# Designing a minibinder against Deinococcus TerB

The surface this binder covers lies on a putative tellurium resistance protein, TerB, from Deinococcus. It spans a largely hydrophobic helical stretch at the target's N-terminus and a mix of charged and nonpolar residues in helices and loops toward its C-terminus. The binder has 69 residues and three helices. All structures and binding effects here are computed, and none has been measured.

Target sequence: MGFFNKLRQLAEDGTKMAQDGYARFNNAAFADATMAACALIGAADGQIDSQERSRTAQFITSSDKLRTFDVSKLREKYERYCDVISRDFDFGKIELMQVIGKVRKPEEARAVVQLAVVIANADGDFDAREQAVMREVIHALGLSPAEFGL

Starting binder: PSEKEQRAEIAAEIFKLAVAVLGKKLGNKAEARQMAFGISEGIRLGLLSLEEAEELKEELKRVLAEQNQ

Predicted complex (target, then binder):
């Protein structure tokens, strides 16, 4: 099997393992933290682009990576957190970081980061501002950015 | 370091390398990141032994070097 086919197979197998593991964390704190993180990453420029918001919301409802979740409820949470940010970025960021910080178990915290990156990166590259927000999210979860290559 | 910490470290290294390698191969950074996260997740969860993960890391370095020529 060629090397790139090997990478594709590993990616498929690893994604399936992660999806099976995410079912263990199907609780309100985890869902809220993940959606809050997605909204913050989407607001890395200080505001949320409506096209980016719409594409992310569509990804949430259509992604096979989220099939073990109630995707309608996830989308509702995402949209609500986007509204919180749009109302007042500085206070919204504080509120969303507090939501993220409620996830205390390291396994759940790592899953929040991993899932938020998958969701928030659905429409493009993870630029420097998004990476900076992601490092802040990782710190709020009590983890090290080095663990995620950041 | 604990085994969990060792897995996280090598998974992060492999993530960076895989994004670079797959980004050049696929020409689609979003797809490359999705695949790289799947690989990294698998490593954290035990898809590969630490030895197998180290071998993957070295092969990724080799392929990346070839792509940059």
């Amino acid at each position: 099997m060629g090397f790139f086919n090997k990478l594709r197979q590993l990616a498929e197998d690893g994604t399936k393992m992660a999806q099976d593991g995410y079912a263990r964390f199907n609780n309100a704190a985890f869902a809220d933290a993940t959606m809050a993180a997605c909204a913050l990453i989407g607001a890395a420029d200080g505001q949320i682009d409506s096209q980016e918001r719409s594409r992310t919301a569509q990804f949430i409802t259509s992604s096979d990576k989220l099939r073990t979740f109630d995707v309608s409820k996830l989308r509702e949470k995402y949209e609500r957190y986007c509204d919180v940010i749009s109302r007042d970025f500085d206070f919204g960021k504080i509120e969303l970081m507090q939501v993220i910080g409620k996830v205390r178990k390291p396994e759940e915290a790592r899953a929040v980061v991993q899932l938020a990156v998958v969701i928030a990166n659905a429409d493009g590259d993870f630029d420097a501002r998004e990476q900076a927000v992601m490092r802040e999210v990782i710190h709020a979860l009590g983890l090290s950015p080095a663990e995620f290559g950041l | 370091p604990s085994e969990k910490e060792q897995r996280a470290e090598i998974a992060a290294e492999i993530f960076k390398l895989a994004v670079a390698v797959l980004g050049k191969k696929l020409g689609n950074k979003a797809e490359a990141r999705q695949m790289a996260f799947g690989i990294s997740e698998g490593i954290r969860l035990g898809l590969l032994s630490l030895e197998e993960a180290e071998e993957l890391k070295e092969e990724l370095k080799r392929v990346l070097a070839e792509q940059n020529q």

Each candidate carries mutations in the binder and is compared with the current lead, initially the starting design.

## Helix 2 and the target's Asp125 loop

Does the Lys29 to Leu variant bind better or worse than the current lead?

Prediction: Neither, it is about the same. Lys29, at the start of helix 2, forms a salt bridge with the target's Asp125, while leucine finds no lasting partner. The bridge apparently contributes little. The lead stays.

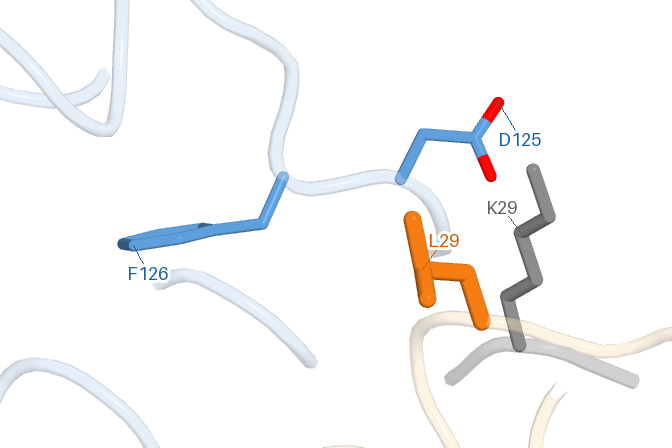
Lys29 to Leu near Asp125 and Phe126, with the old side chain gray, the new one orange and target residues blue. Throughout, dashed lines are the polar contacts of just the one model drawn; the discussion ignores those that don't recur across predictions.

Do Lys29 to His, Arg33 to Ser and Ile39 to Phe together hurt binding?

Prediction: Yes, they hurt it. His29 gives up the salt bridge and only grazes the target's Gly124. Ser33 loses arginine's contacts with Asn121 and Phe126, while Phe39 meets the same target residues as isoleucine: Leu7, Leu10 and Ala11. No single mutation can be blamed, and all are dropped.

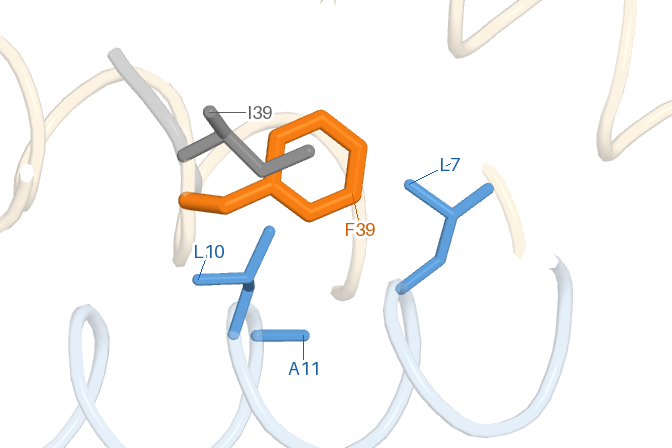
Ile39 to Phe beside the target's Leu7, Leu10 and Ala11.

After Arg33 to Trp, does the binder hold the target more or less avidly?

Prediction: More avidly, it seems. Arginine rests against the target's Asn121 and Phe126. Tryptophan settles among Val113, Val117, Phe126 and Phe148 and hydrogen-bonds to the Phe148 backbone. Its broad ring, with a hydrogen-bond donor on one edge, probably suits this nonpolar pocket. Elsewhere, binder Glu41 gains a salt bridge with target Arg110, binder Lys4 no longer sits near that like charge, and Lys29 loses its bridge. This candidate becomes the lead.

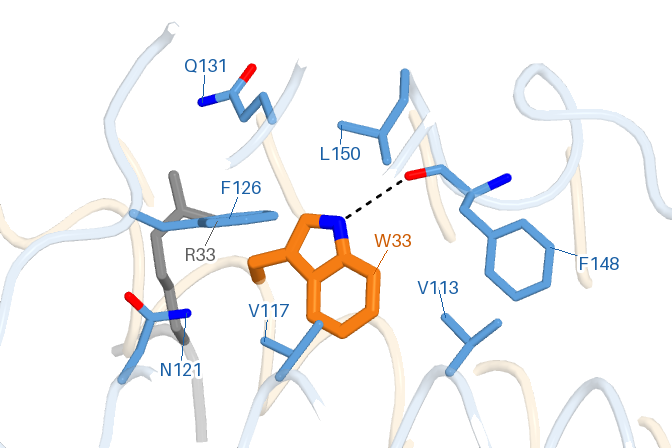
Arg33 to Trp among the target's Val113, Val117, Phe126 and Phe148.

## Along the face of helix 2

Is the binder improved by Glu41 to Leu?

Prediction: It appears not; binding worsens. Leucine touches the target's Ala18 and Gln114 but cannot keep the salt bridge with Arg110. Those contacts seem a poor exchange for an acid beside a positive charge, so Glu41 stays.

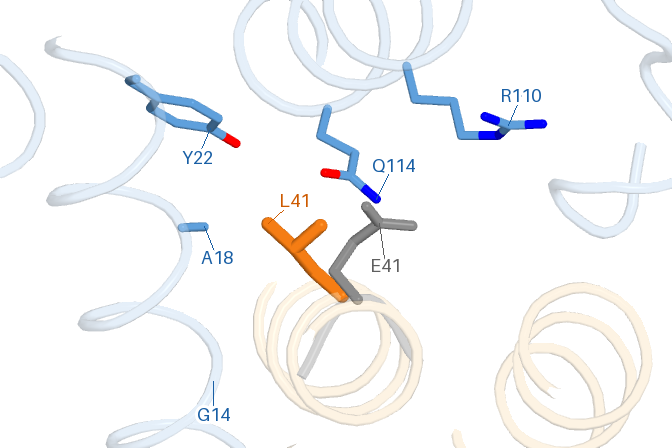
Glu41 to Leu near the target's Ala18, Arg110 and Gln114.

Is the Met35 to Arg variant worse at binding than the current lead?

Prediction: No, it is equivalent. Methionine lies against the target's Arg8 and Ala11, and arginine retains only Ala11. New contacts elsewhere, including binder Leu22 with target Phe4, may offset the loss. The lead keeps Met35.

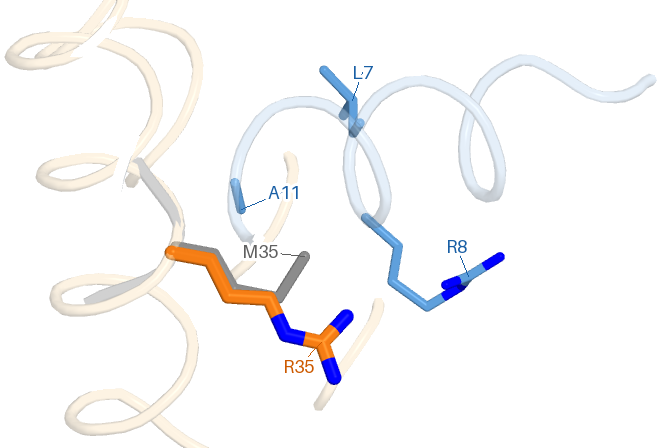
Met35 to Arg beside the target's Leu7, Arg8 and Ala11.

How does the Leu45 to Ala variant compare with the current lead at binding the target?

Prediction: It binds about as well. Leucine covers the target's Met17 and Ala18, whereas alanine hardly reaches Met17. This hydrophobic contact at the end of helix 2 seems dispensable, though the lead retains it.

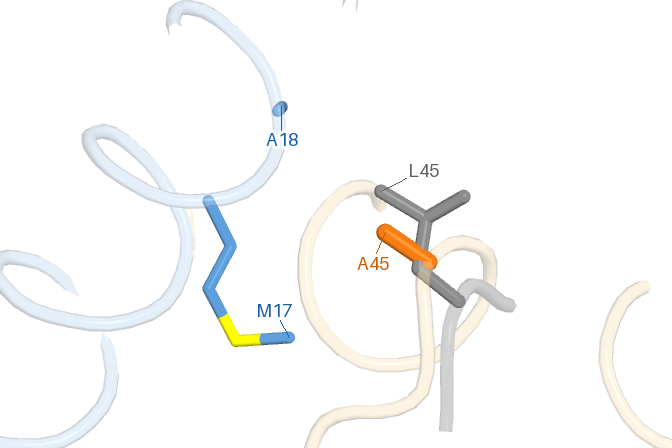
Leu45 to Ala opposite the target's Met17 and Ala18.

Does Ile39 to Met hurt binding?

Prediction: No, binding is essentially unchanged. Both side chains nestle against the target's Leu7, Leu10 and Ala11. This greasy patch appears to accept either a branched or a flexible chain of similar size. Ile39 remains.

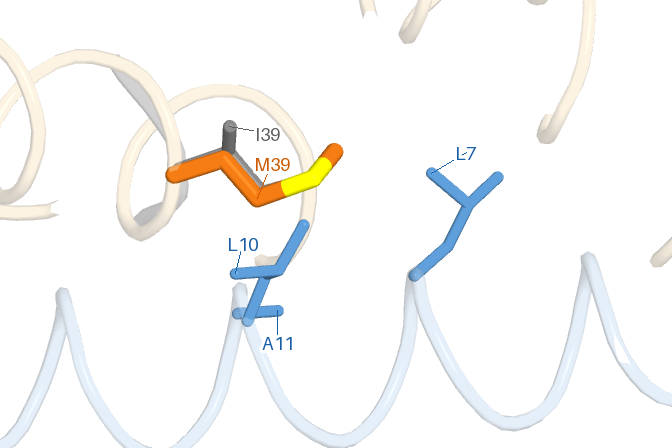
Ile39 to Met against the target's Leu7, Leu10 and Ala11.

After Glu41 to Arg, is binding more or less avid?

Prediction: Less avid, it seems. The salt bridge with the target's Arg110 gives way to one with Glu107. The new pairing does not compensate, perhaps because it brings a positive charge close to Arg110. As with leucine, removing the acid appears costly, and the mutation is dropped.

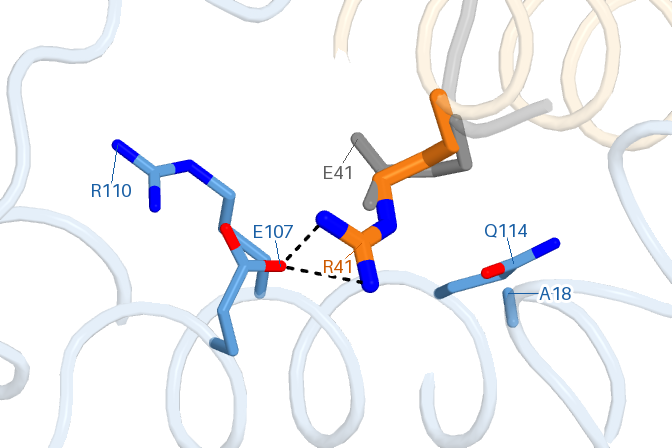
Glu41 to Arg near the target's Glu107 and Arg110.

Does Gln34 to Phe improve the binder?

Prediction: It appears not; binding stays level. Glutamine and phenylalanine both lean on the target's Val118. The ring finds no additional partner, which may explain why extra hydrophobic bulk brings nothing here. Gln34 is retained.

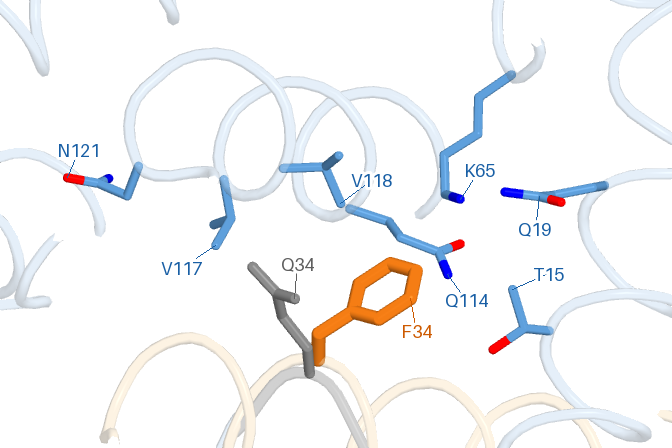
Gln34 to Phe near the target's Val117, Val118 and Asn121.

## The Phe126 region and the N-terminal helix

Is a variant with Lys25 to Glu, Ala30 to Ser and Trp33 to Arg worse at binding than the current lead?

Prediction: Yes, it is worse. Position 25, in helix 1, touches the target's Phe4 either way, and Ser30 adds a hydrogen bond to the Ala122 backbone. Arg33, however, returns to Asn121 and Phe126, giving up tryptophan's deeper contacts and hydrogen bond. Binder Glu41 also loses its salt bridge. The earlier single mutation at 33 makes losing tryptophan the likeliest cause, although this candidate cannot separate the changes. The lead stands.

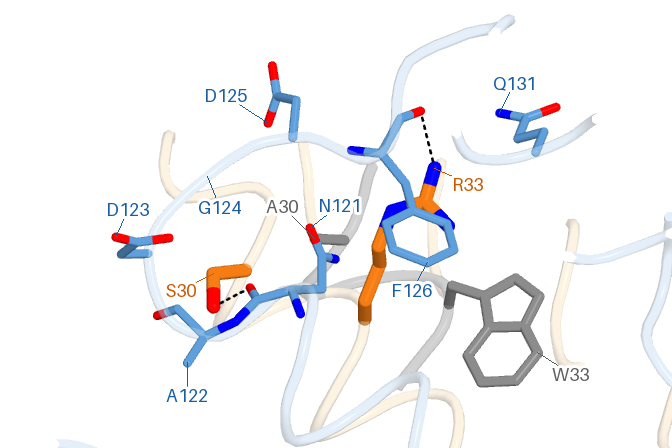
Trp33 to Arg and Ala30 to Ser near the target's Asn121, Ala122 and Phe126.

With Trp33 in place, does the Lys29 to Leu variant bind better or worse than the current lead?

Prediction: Neither, it is again about the same. Lysine now only brushes the target's Phe126, while leucine sits against Phe126 and Gln131. The closer fit brings no computed gain, so the lead is unchanged.

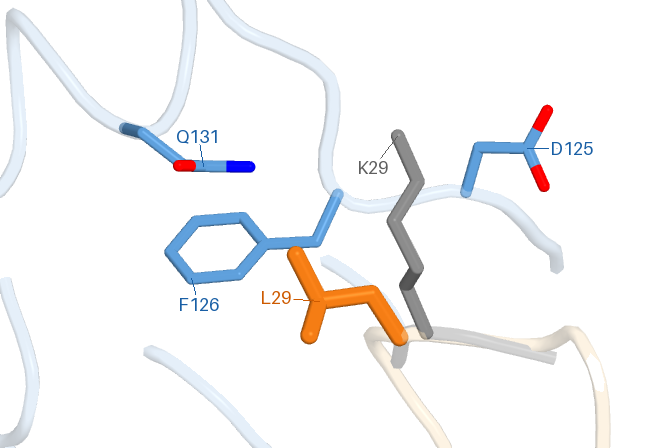
Lys29 to Leu beside the target's Asp125, Phe126 and Gln131.

Does Glu59 to Asp harm binding?

Prediction: No, it is essentially unaffected. The shorter acid, in helix 3, keeps its contact with the target's Phe3 but loses a salt bridge with Lys6. That bridge seems to matter little, perhaps because water competes for such charges. Glu59 stays.

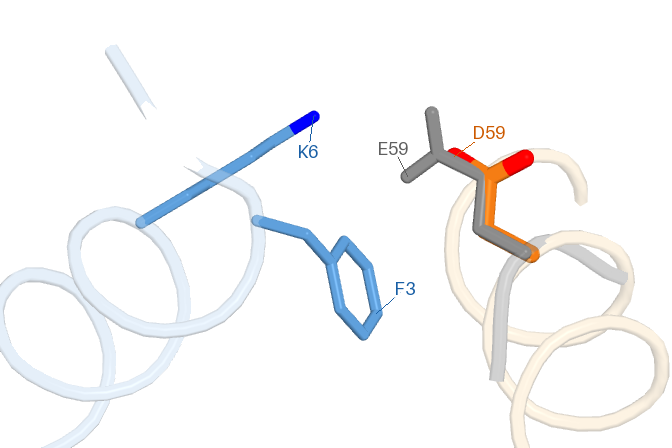
Glu59 to Asp near the target's Phe3 and Lys6.

## Around the turn between helices 1 and 2

After Ala30 to Gly, does the binder hold on more or less avidly?

Prediction: More avidly, it seems. Alanine skims the target's Gly124 and Phe126, and glycine just as lightly meets Asp125 and Phe126. These contacts do not explain the gain, though losing the methyl group might let the backbone settle against the target's loop. Gly30 joins Trp33 in the new lead.

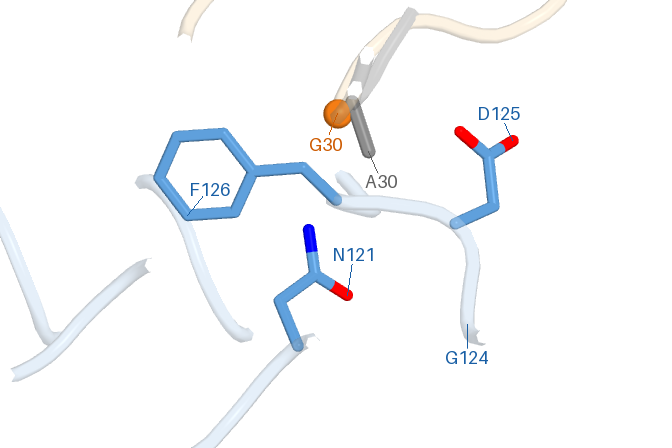
Ala30 to Gly beside the target's Gly124, Asp125 and Phe126.

Is the binder improved by Leu22 to Phe?

Prediction: It appears not; binding is much the same. Either side chain in helix 1 contacts the target's Leu7, so the larger ring seems to add little. A salt bridge between binder Glu31 and target Arg8 disappears without evident cost. Leu22 is kept.

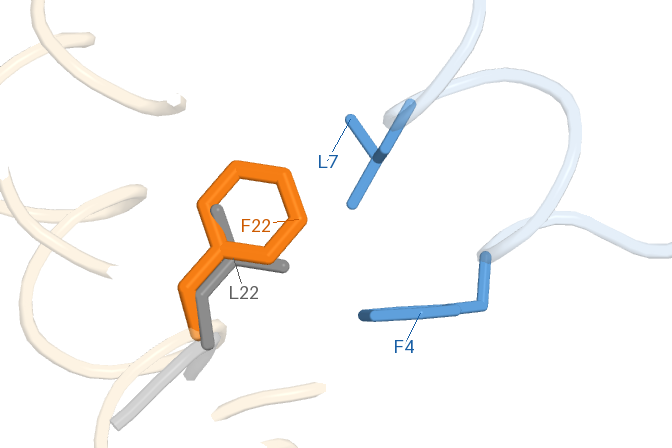
Leu22 to Phe near the target's Phe4 and Leu7.

Is a variant with Gly23 to Lys, Lys25 to Glu and Lys29 to Leu worse at binding than the current lead?

Prediction: No, it is better. Position 23 has no persistent target contact before or after, and position 25 stays against Phe4. Leu29 turns a glancing contact with the target's Gln131 into a firmer one, and its backbone hydrogen-bonds to Asp125. Binder Asn28 also reaches Asp125, Lys16 meets Glu147, and Trp33 trades Val113 for Met134. The salt bridges from binder Glu31 and Glu41 are absent.

A better-seated turn could explain the gain, but no single mutation earns the credit, and Leu29 alone is neutral in both earlier settings. All three carry forward into the new lead.

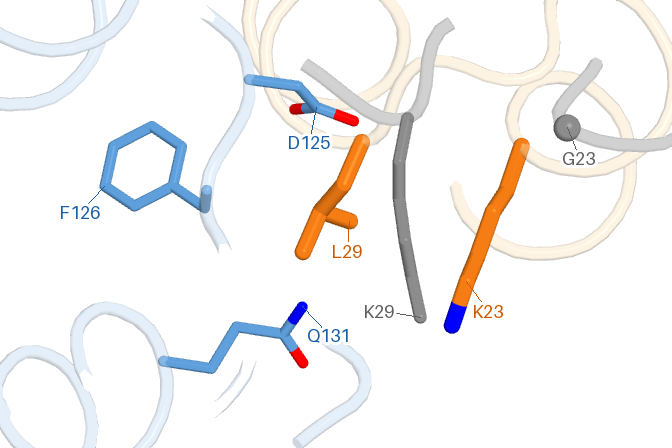
Lys29 to Leu and Gly23 to Lys, with the target's Asp125, Phe126 and Gln131.

Does the Glu31 to Ser variant bind better or worse than the current lead?

Prediction: Neither, it is about the same. Both residues make only slight contact with the target's Asn121, so this helix 2 side chain appears to contribute little. Glu31 remains.

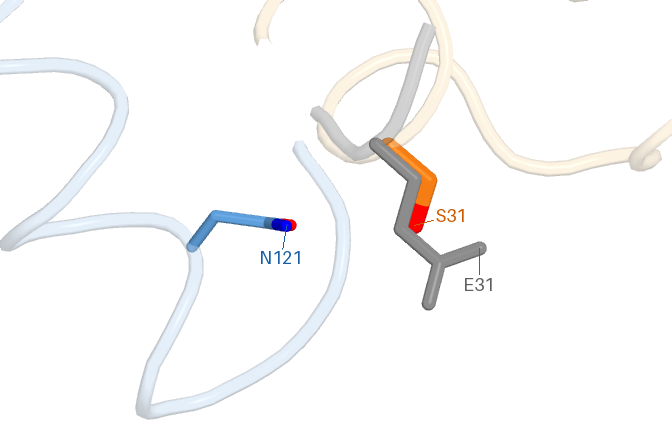
Glu31 to Ser near the target's Asn121.

## What this surface wants

The best design overall combines Gly23 to Lys, Lys25 to Glu, Lys29 to Leu, Ala30 to Gly and Arg33 to Trp. It is predicted to bind far better than the starting design, with a confidently modelled interface.

Final binder: PSEKEQRAEIAAEIFKLAVAVLKKELGNLGEAWQMAFGISEGIRLGLLSLEEAEELKEELKRVLAEQNQ

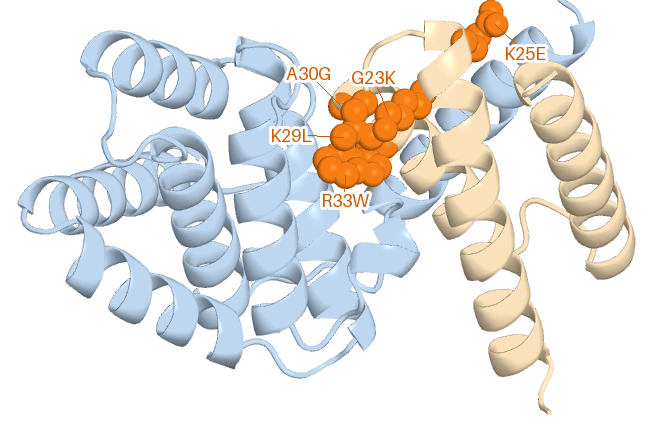
The final complex, with the target pale blue, the binder pale orange and side chains that differ from the start as orange spheres.

The predictions favor a large aromatic anchor at binder position 33. In the final model, tryptophan lies among the target's Val117, Phe126, Met134 and Leu150 and hydrogen-bonds to the backbone of Phe148, a residue that binder Phe15 and Phe37 also contact. Nearby, glycine is favored over alanine at 30, and the backbones of binder residues 29 and 30 both hydrogen-bond to the target's Asp125.

The target's N-terminal helix is covered mostly by nonpolar side chains. Binder Val21, Leu22, Met35, Ile39, Leu47, Leu48, Leu56, Leu60 and Val63 spread across its Phe3, Phe4, Leu7, Leu10 and Ala11, though many of these positions are untested. Added bulk at 22 or 34 brings no predicted benefit, and the salt bridges from 29 and 59 appear expendable.

At binder position 41, the predictions favor glutamate near the target's Arg110, even though their salt bridge does not persist in the final model. They argue against leucine or arginine there, and against giving up the tryptophan at 33.